Nanobody design against an ABM domain-containing protein

Target, an ABM domain-containing protein: MLIQTRSMVIEKGHSDKVLERFNGPTPVVDMPGLIDFSVMVNKKSKEHEEVMVLIRWESEEAWKNWEKSDAHIQGHRNKRGQEKPAYLISTTVNMYEVQTVKTGTGTVQQ

Starting nanobody (both chains are numbered sequentially): QVQLVESGGGMVQPGGSLRLSCAASGFTFDNYADAWVRRAPGKGPEWVSTIFGASDAPYYADSVKGRFTISRDNAKNTLYLQMNSLKPEDTALYYCARDLYSGFGFDLYYETYWGQGTQVTVSS

Co-folded model of the target and the binder:
């Protein structure tokens, strides 16, 4: 299992603009081996806001198949040359090889 | 702090070959999408080729397919473009670019870093 994260530090008051970008079509969710995709926001800081995207893949191969896909290639080409939004301060990306998974059992149905 | 430096440009006759290099430094991520983009005299930027980080999968513009080969040496942190069968229309300033790349597709914007460019001139 592979987990990928993208953390975006956003000027205070502007994270909704970032979140709206995830309301449209999402071709990656149709890929074999995608487990799930989460978009998260943190507004606790007085200085900035953070939007985090977390993606879980069954395998590295599943992710590489997305990277090779026409949908990814076209999306990448279409964004090249666009200016950085003024409200986007920084972006940090990480990849993690999952070592341990523990499933919650505290409900009557899972 | 991050830097991309192109080299290997020059003047060649039609049908000749050149190999462009792009040395990268100061980057802290291992997963980039690297590209060559060219600007011909009086024209806007034209995408030439991309190589994606994890898969090393190369992609080419139709105008250069079969003639150009993109590659990357991660140990040397260097991107290459082998240009064969050069034509007068390949005359341009060639830039390397490195995109901050997640592989996820949901980038608002790729943070793109550019080199200064290297001149390629193809003439008789």
């Amino acid at each position: 299992m592979l987990i990928q994260t993208r953390s975006m530090v956003i000027e205070k008051g502007h994270s909704d603009k970032v979140l709206e970008r995830f309301n449209g079509p999402t071709p990656v969710v149709d890929m074999p081996g995608l487990i799930d995709f989460s978009v998260m926001v943190n507004k606790k800081s007085k200085e900035h806001e953070e939007v985090m995207v977390l993606i879980r893949w069954e395998s590295e191969e599943a992710w590489k198949n997305w990277e090779k896909s026409d949908a990814h290639i076209q999306g990448h080409r279409n964004k090249r040359g666009q200016e950085k939004p003024a409200y986007l301060i920084s972006t940090t990306v990480n990849m993690y090889e999952v070592q341990t998974v523990k499933t919650g059992t505290g409900t009557v149905q899972q | 702090q991050v830097q991309l430096v192109e080299s290997g440009g020059g003047m060649v006759q039609p049908g000749g070959s050149l190999r462009l290099s792009c040395a990268a430094s100061g980057f802290t991520f291992d997963n980039y999408a690297d590209a060559w983009v060219r600007r011909a005299p009086g024209k806007g930027p034209e995408w030439v080729s991309t190589i994606f980080g994890a898969s090393d999968a190369p992609y080419y513009a139709d105008s250069v397919k079969g003639r150009f080969t993109i590659s990357r040496d991660n140990a040397k942190n260097t991107l290459y473009l082998q240009m064969n069968s050069l034509k007068p229309e390949d005359t341009a300033l060639y830039y390397c670019a490195r995109d901050l790349y997640s592989g996820f597709g949901f980038d608002l914007y790729y943070e793109t870093y550019w080199g200064q460019g290297t001149q390629v001139t193809v003439s008789s």

All structures and binding outcomes here are computed predictions, not measurements.

1. Problem: The template, or best design so far, is the starting nanobody. Its G53 grazes target E67, Y109 rests on target P85, and Y110 on target H76 and K79. How is the candidate G53→Y/Y109→N/Y110→N predicted to fare? Solution: Worse, with no reliable binding pose. Losing the aromatic contacts or crowding position 53 could be responsible.

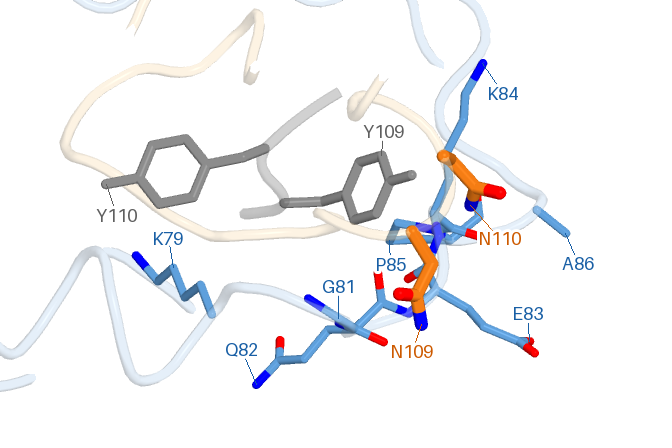
Y109→N/Y110→N laid onto the template's pose near target K79 and P85, with old side chains gray, new ones orange and target residues blue. These views use one predicted model apiece and draw its polar contacts as dashes; the description keeps to bonds found in a majority of the models.

2. Problem: Binder A57 brushes target K68, while Y109 covers target P85. What impact is A57→E/Y109→S expected to have on binding? Solution: Negative, most likely, and the pose is uncertain. Both candidates so far remove Y109, suggesting that its ring matters, though neither isolates it.

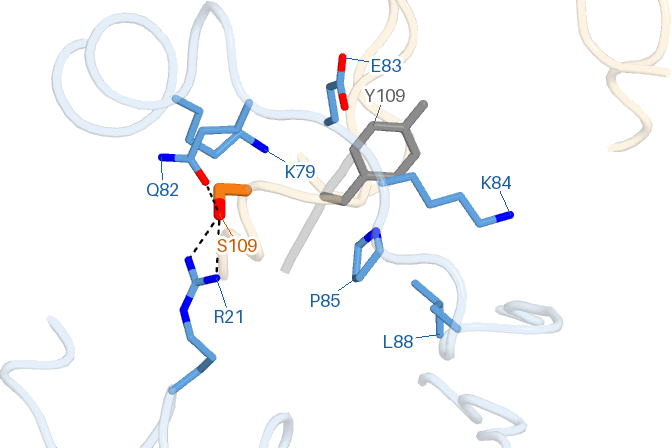
Y109→S near target R21, P85 and L88.

3. Problem: Binder D99 hydrogen-bonds to target H76 and forms a salt bridge with target R80. Would D99→E be a predicted gain or loss? Solution: A loss, without a dependable pose. The charge is unchanged, so the extra length may fit this template poorly.

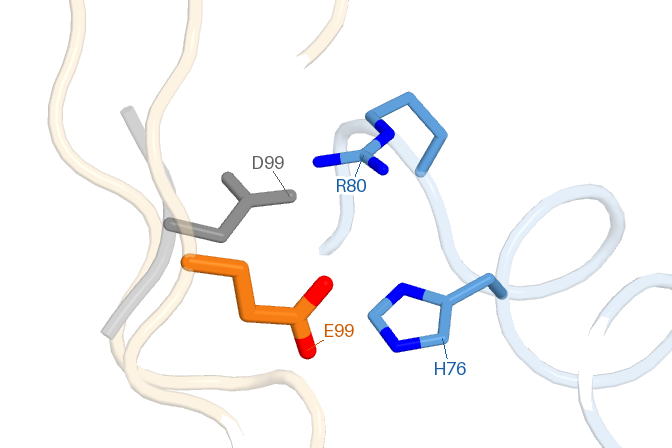
D99→E beside target H76 and R80.

4. Problem: Binder F52 lies against target E67, H72, I73 and H76. Where should F52→N rank in predicted binding? Solution: Below the template, with no clear placement. A small polar amide probably cannot replace the ring's broad contact.

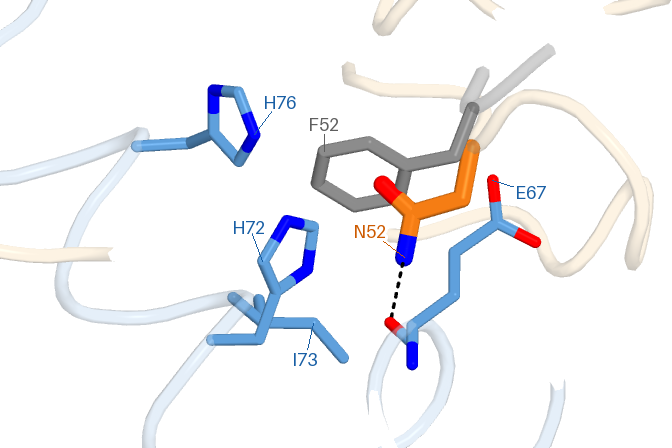
F52→N among target E67, H72, I73 and H76.

5. Problem: Binder A54 touches target W63 and K64. Is A54→N tolerated without loss of predicted affinity? Solution: No, predicted affinity falls and the pose is unresolved. Space beside this target helix may be too tight for asparagine.

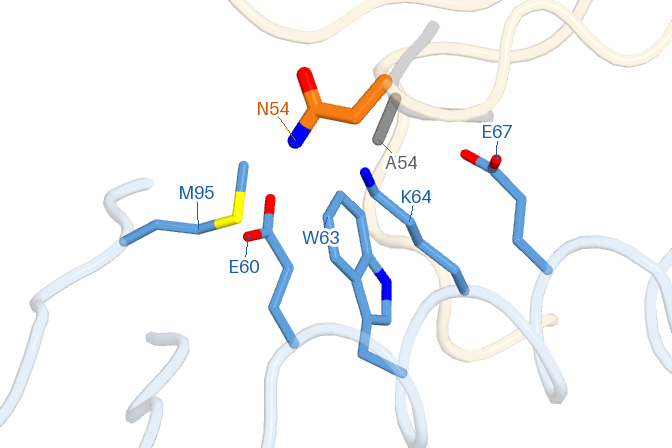
A54→N laid onto the template's pose near target W63, K64 and E67.

6. Problem: How is A54→G, which removes the methyl touching target W63 and K64, predicted to fare? Solution: Better, and it becomes the template. The G54 backbone hydrogen-bonds to target E67, perhaps because glycine allows a closer approach. This apparently outweighs the lost contacts of binder F106 with target I55 and binder E111 with target K84.

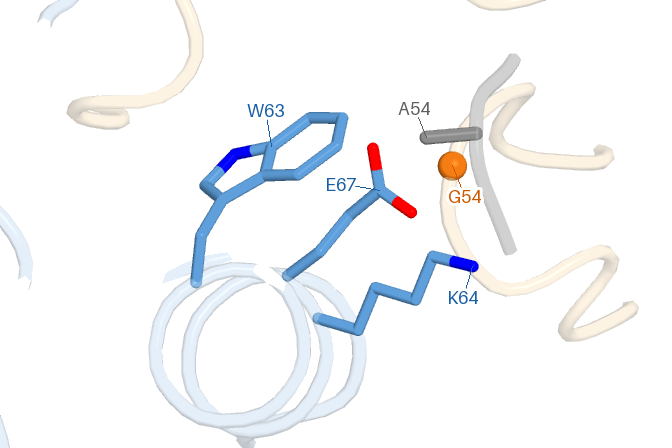
A54→G beside target W63, K64 and E67.

7. Problem: Binder D99 bonds with target H76 and R80, F104 meets target R6 and I55, and D107 pairs with target R6. What is the expected impact of D99→E/F104→L/D107→L? Solution: Positive, most likely, and all three mutations carry forward. E99 keeps the H76 hydrogen bond, L104 meets target V28 and I55, and L107 reaches target F22. Leucines plausibly suit this hydrophobic patch. D99→E loses on its own in candidate 3, so its cost may be offset or depend on context.

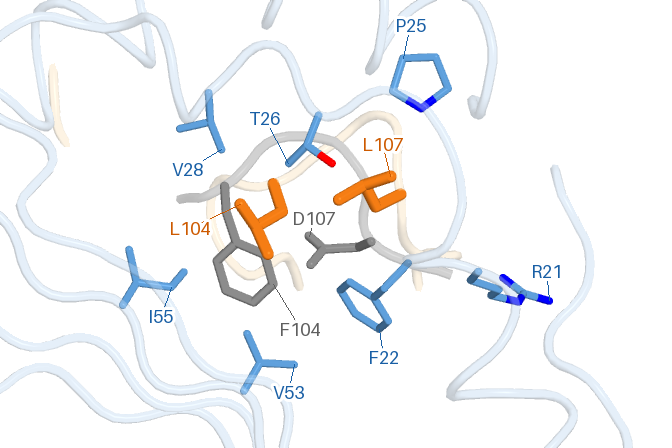
F104→L/D107→L near target F22, V28 and I55.

8. Problem: The backbones of binder G54 and G103 hydrogen-bond to target E67 and W66, respectively. Would G54→R/G103→L be a predicted gain or loss? Solution: A large loss, leaving no trustworthy pose. Either bulky side chain could push its backbone out of bonding range.

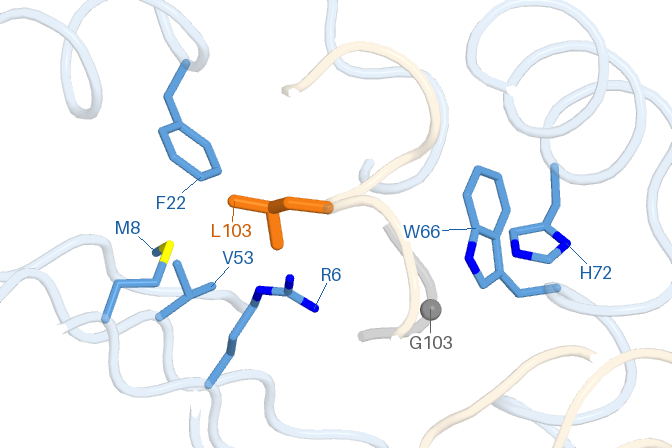
G103→L laid onto the template's pose near target R6, W66 and H72.

9. Problem: Binder N31 contacts target M95, and F106 contacts target T26. Where should N31→G/F106→G rank in predicted binding? Solution: About level with the template, which stays. G31 only skims M95, but the backbones of binder G106 and L107 hydrogen-bond to target R21, possibly compensating for lost packing.

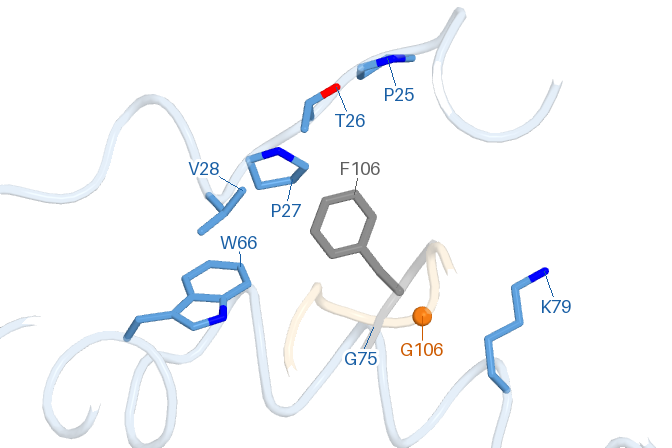
F106→G near target P25, T26 and P27.

10. Problem: Binder Y101 hydrogen-bonds to target E67 and leans on target H72, while Y110 covers target H76 and K79. Is Y101→R/Y110→I tolerated? Solution: No, predicted affinity drops. R101 forms a salt bridge with E67 but leaves H72, while I110 keeps the old partners. Charge pairing seems insufficient to replace aromatic packing, though either mutation could be at fault.

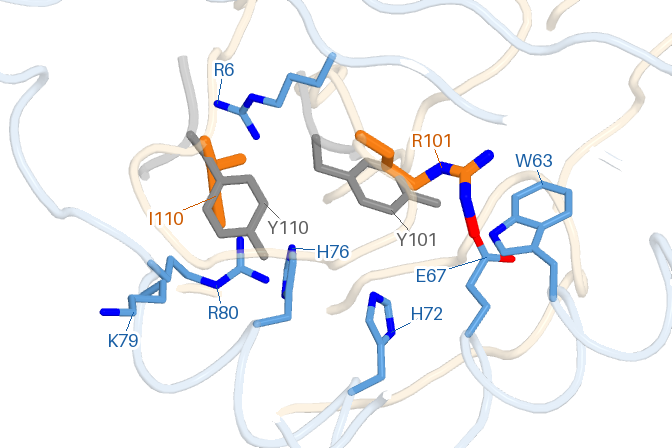
Y101→R/Y110→I near target E67, H72, H76 and K79.

11. Problem: Binder S102 touches target R6, and the G103 backbone bonds to target W66. How is S102→D/G103→P predicted to fare? Solution: About equally, so the template stands. Both contacts persist, and P103 adds a backbone hydrogen bond to target H72. Losses elsewhere, including binder E111's salt bridge to target K84, may cancel the benefit.

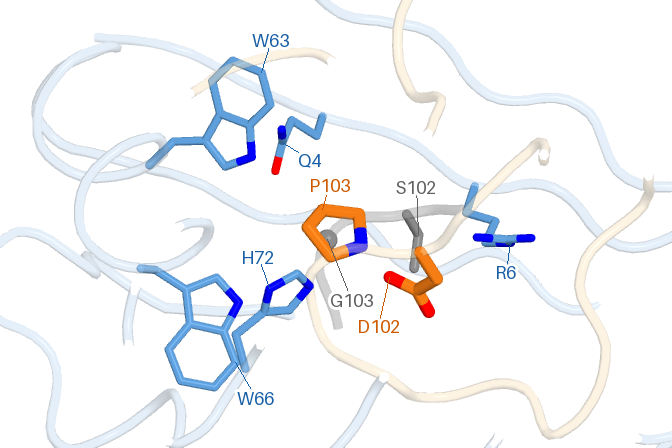
S102→D/G103→P near target R6, W66 and H72.

12. Problem: Binder N31 meets target M95, D56 has no stable partner, and G103 bonds to target W66. What is the expected impact of N31→G/D56→G/G103→P? Solution: Negligible, most likely, and none is kept. P103 adds packing against target Q4 and I55, and G56 brushes target E67. Reduced contact with target V93, N94 and M95 may offset this.

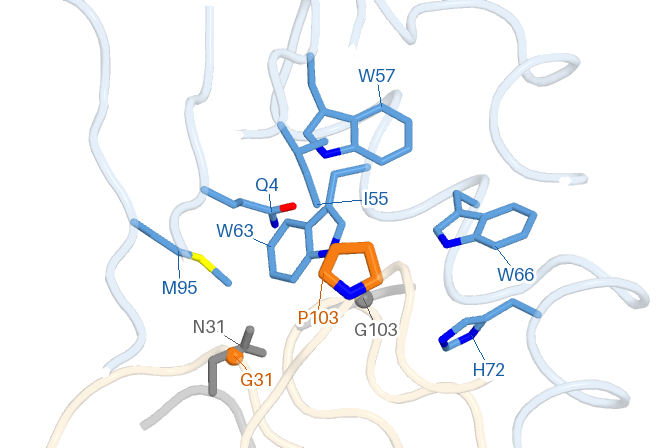
N31→G/G103→P near target Q4, I55, W66 and M95.

13. Problem: Binder Y59 rests against target I73 and R77 and hydrogen-bonds to target H76. Would Y59→W be a predicted gain or loss? Solution: A loss. The pose shifts, and W59 retains only I73. The larger ring, lacking a hydroxyl, probably cannot reproduce tyrosine's bonding geometry.

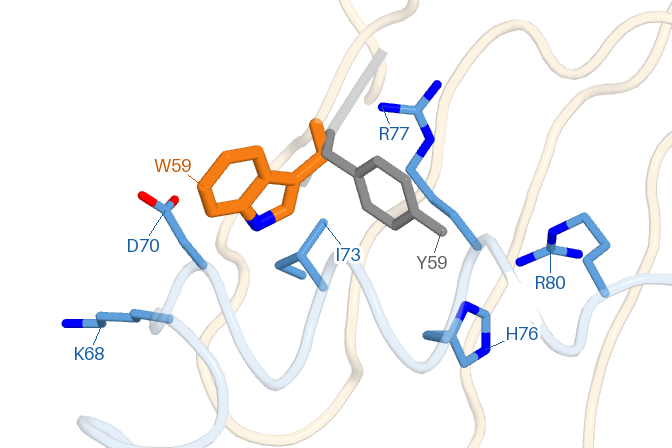
Y59→W beside target I73, H76 and R77.

14. Problem: Binder F52 contacts target E67, H72 and H76, while Y59 engages target I73, H76 and R77. Where should F52→L/Y59→F rank in predicted binding? Solution: Below the template. L52 touches target E67 and K68 but neither histidine, and F59 keeps only I73. Both the missing ring and the missing hydroxyl may contribute.

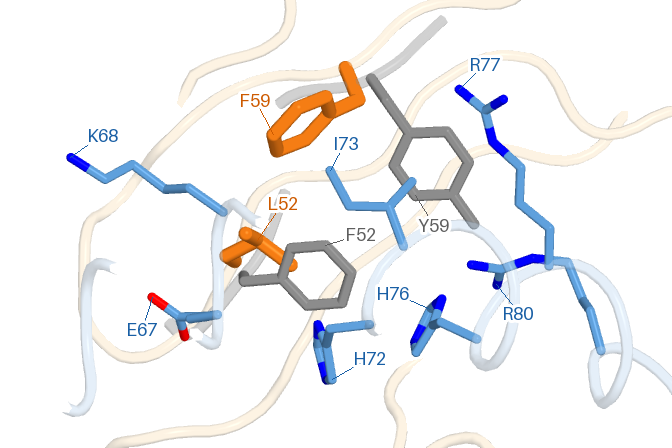
F52→L/Y59→F near target E67, H72, I73 and H76.

15. Problem: Binder F106 touches target T26, and L108 touches target F22. Is F106→L/L108→I tolerated? Solution: Yes, with predicted affinity about unchanged, and the template stays. L106 reaches target F22, T26 and F37, whereas I108 merely grazes target Q82. One position seems to recover what the other gives up.

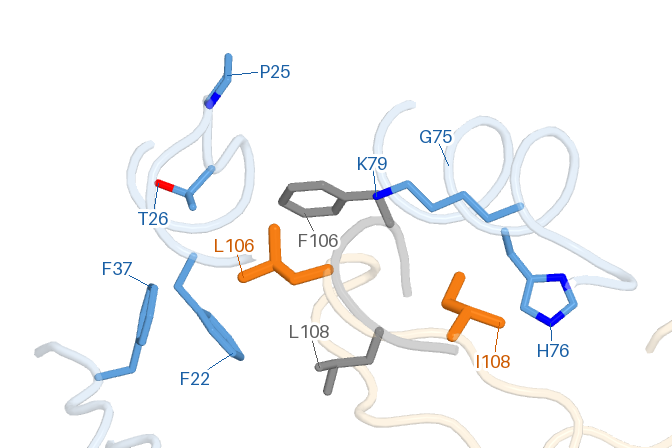
F106→L/L108→I near target F22, T26 and F37.

16. Problem: Binder D56 lacks a lasting contact, and G103 bonds to target W66. How is D56→G/G103→P predicted to fare? Solution: Better, and it becomes the template. G56 skims target E67. P103 keeps the W66 bond, fits against target Q4 and I55, and may stiffen CDR3, while binder L104 gains target F37. Candidate 12 differs only by N31→G, which therefore appears to cancel this pair's benefit.

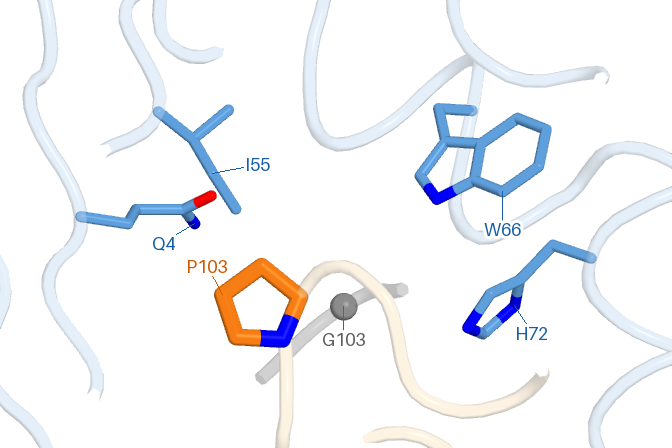
G103→P among target Q4, I55, W66 and H72.

17. Problem: Binder Y109 now lies against target K84, P85 and L88, with its backbone bonded to target R6. What is the expected impact of Y109→R? Solution: Strongly negative, most likely, and no convincing pose emerges. Arginine removes the ring and brings positive charge near basic target residues. The earlier losses with asparagine and serine suggest the ring is the common factor.

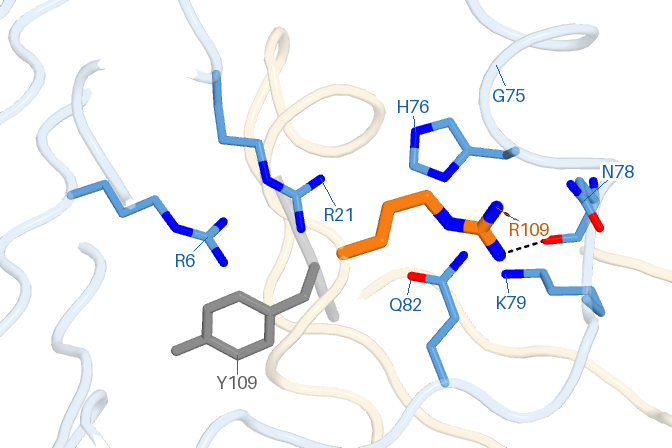
Y109→R near target R6, R21 and K79.

18. Problem: Binder P58 has no regular partner, S102 hydrogen-bonds to target R6, and F106 meets target P27, W66 and G75. Would P58→T/S102→D/F106→G be a predicted gain or loss? Solution: A gain, and all three carry forward. T58 stays out of steady contact, the D102 backbone bonds to target H72, and G106 just brushes target R21 and K79. Binder F52 regains target I73, and the Y101 backbone bonds to target R6. The loop may settle more favorably, but no single mutation can be credited.

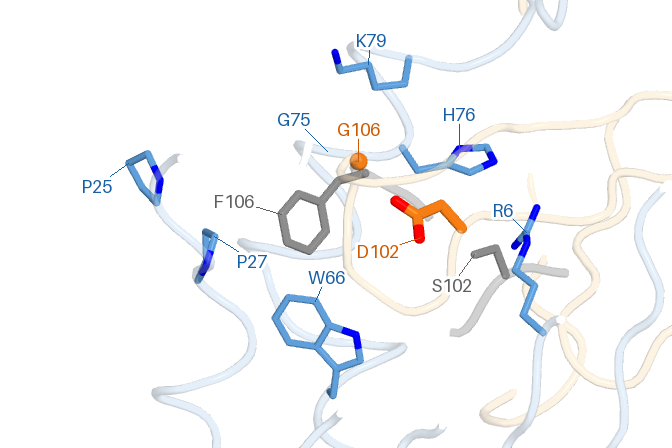
S102→D/F106→G near target R6, P27, W66 and K79.

19. Problem: Binder G53 grazes target E67, Y59 engages target I73, H76, R77 and R80, and Y101 contacts target R6, E67 and H72. Where should G53→L/Y59→F/Y101→K rank in predicted binding? Solution: Far below the template. L53 finds no stable partner, F59 keeps only I73, and K101 forms a salt bridge with E67 but leaves H72. Binder G54 also loses its bond to E67. These losses probably add up, though their shares are unknown.

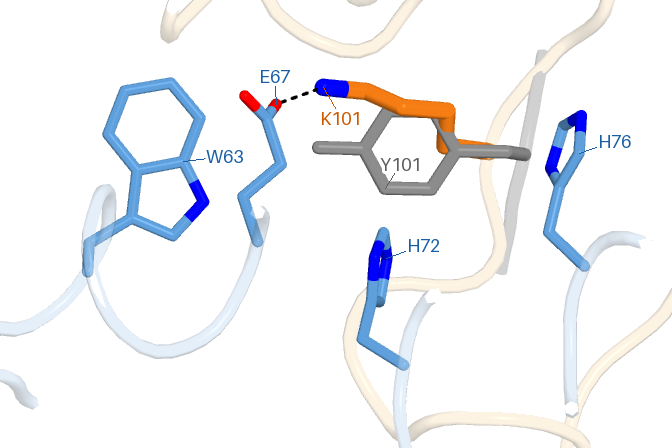
Y101→K near target E67, H72 and H76.

The best design is candidate 18, predicted to bind far better than the start, with moderate confidence in its interface. It carries A54→G/D56→G/P58→T/D99→E/S102→D/G103→P/F104→L/F106→G/D107→L.

Final sequence: QVQLVESGGGMVQPGGSLRLSCAASGFTFDNYADAWVRRAPGKGPEWVSTIFGGSGATYYADSVKGRFTISRDNAKNTLYLQMNSLKPEDTALYYCARELYDPLGGLLYYETYWGQGTQVTVSS

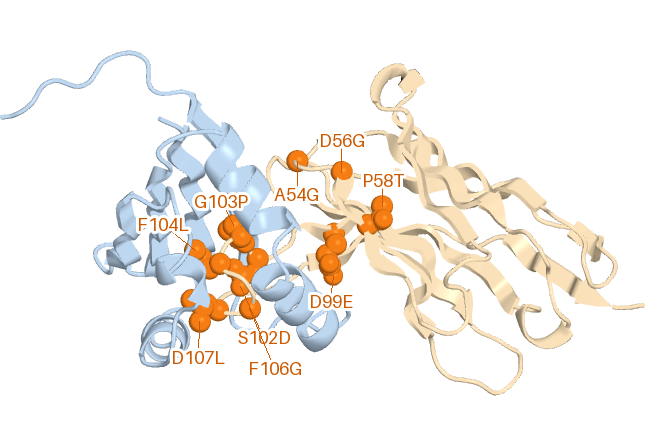
The final complex, with the target pale blue, the binder pale orange and side chains that differ from the start as orange spheres.

Along the target's helical surface from E67 to R77, the predictions favor a binder with an aromatic ring at 52, tyrosines that both pack and hydrogen-bond at 59 and 101, glycine at 54, and an acidic residue at 99 to bond with target H76. Against the target's hydrophobic F22, F37 and I55, they favor a CDR3 combining proline at 103 with leucines at 104, 107 and 108. They also favor keeping binder N31, Y110 and especially Y109, which covers target P85 and L88, whereas position 106 can do without a large side chain. They disfavor bulk at 54, replacing Y59 even with another aromatic residue, and candidates that trade the rings at 52, 101 or 109 for small polar or positively charged side chains.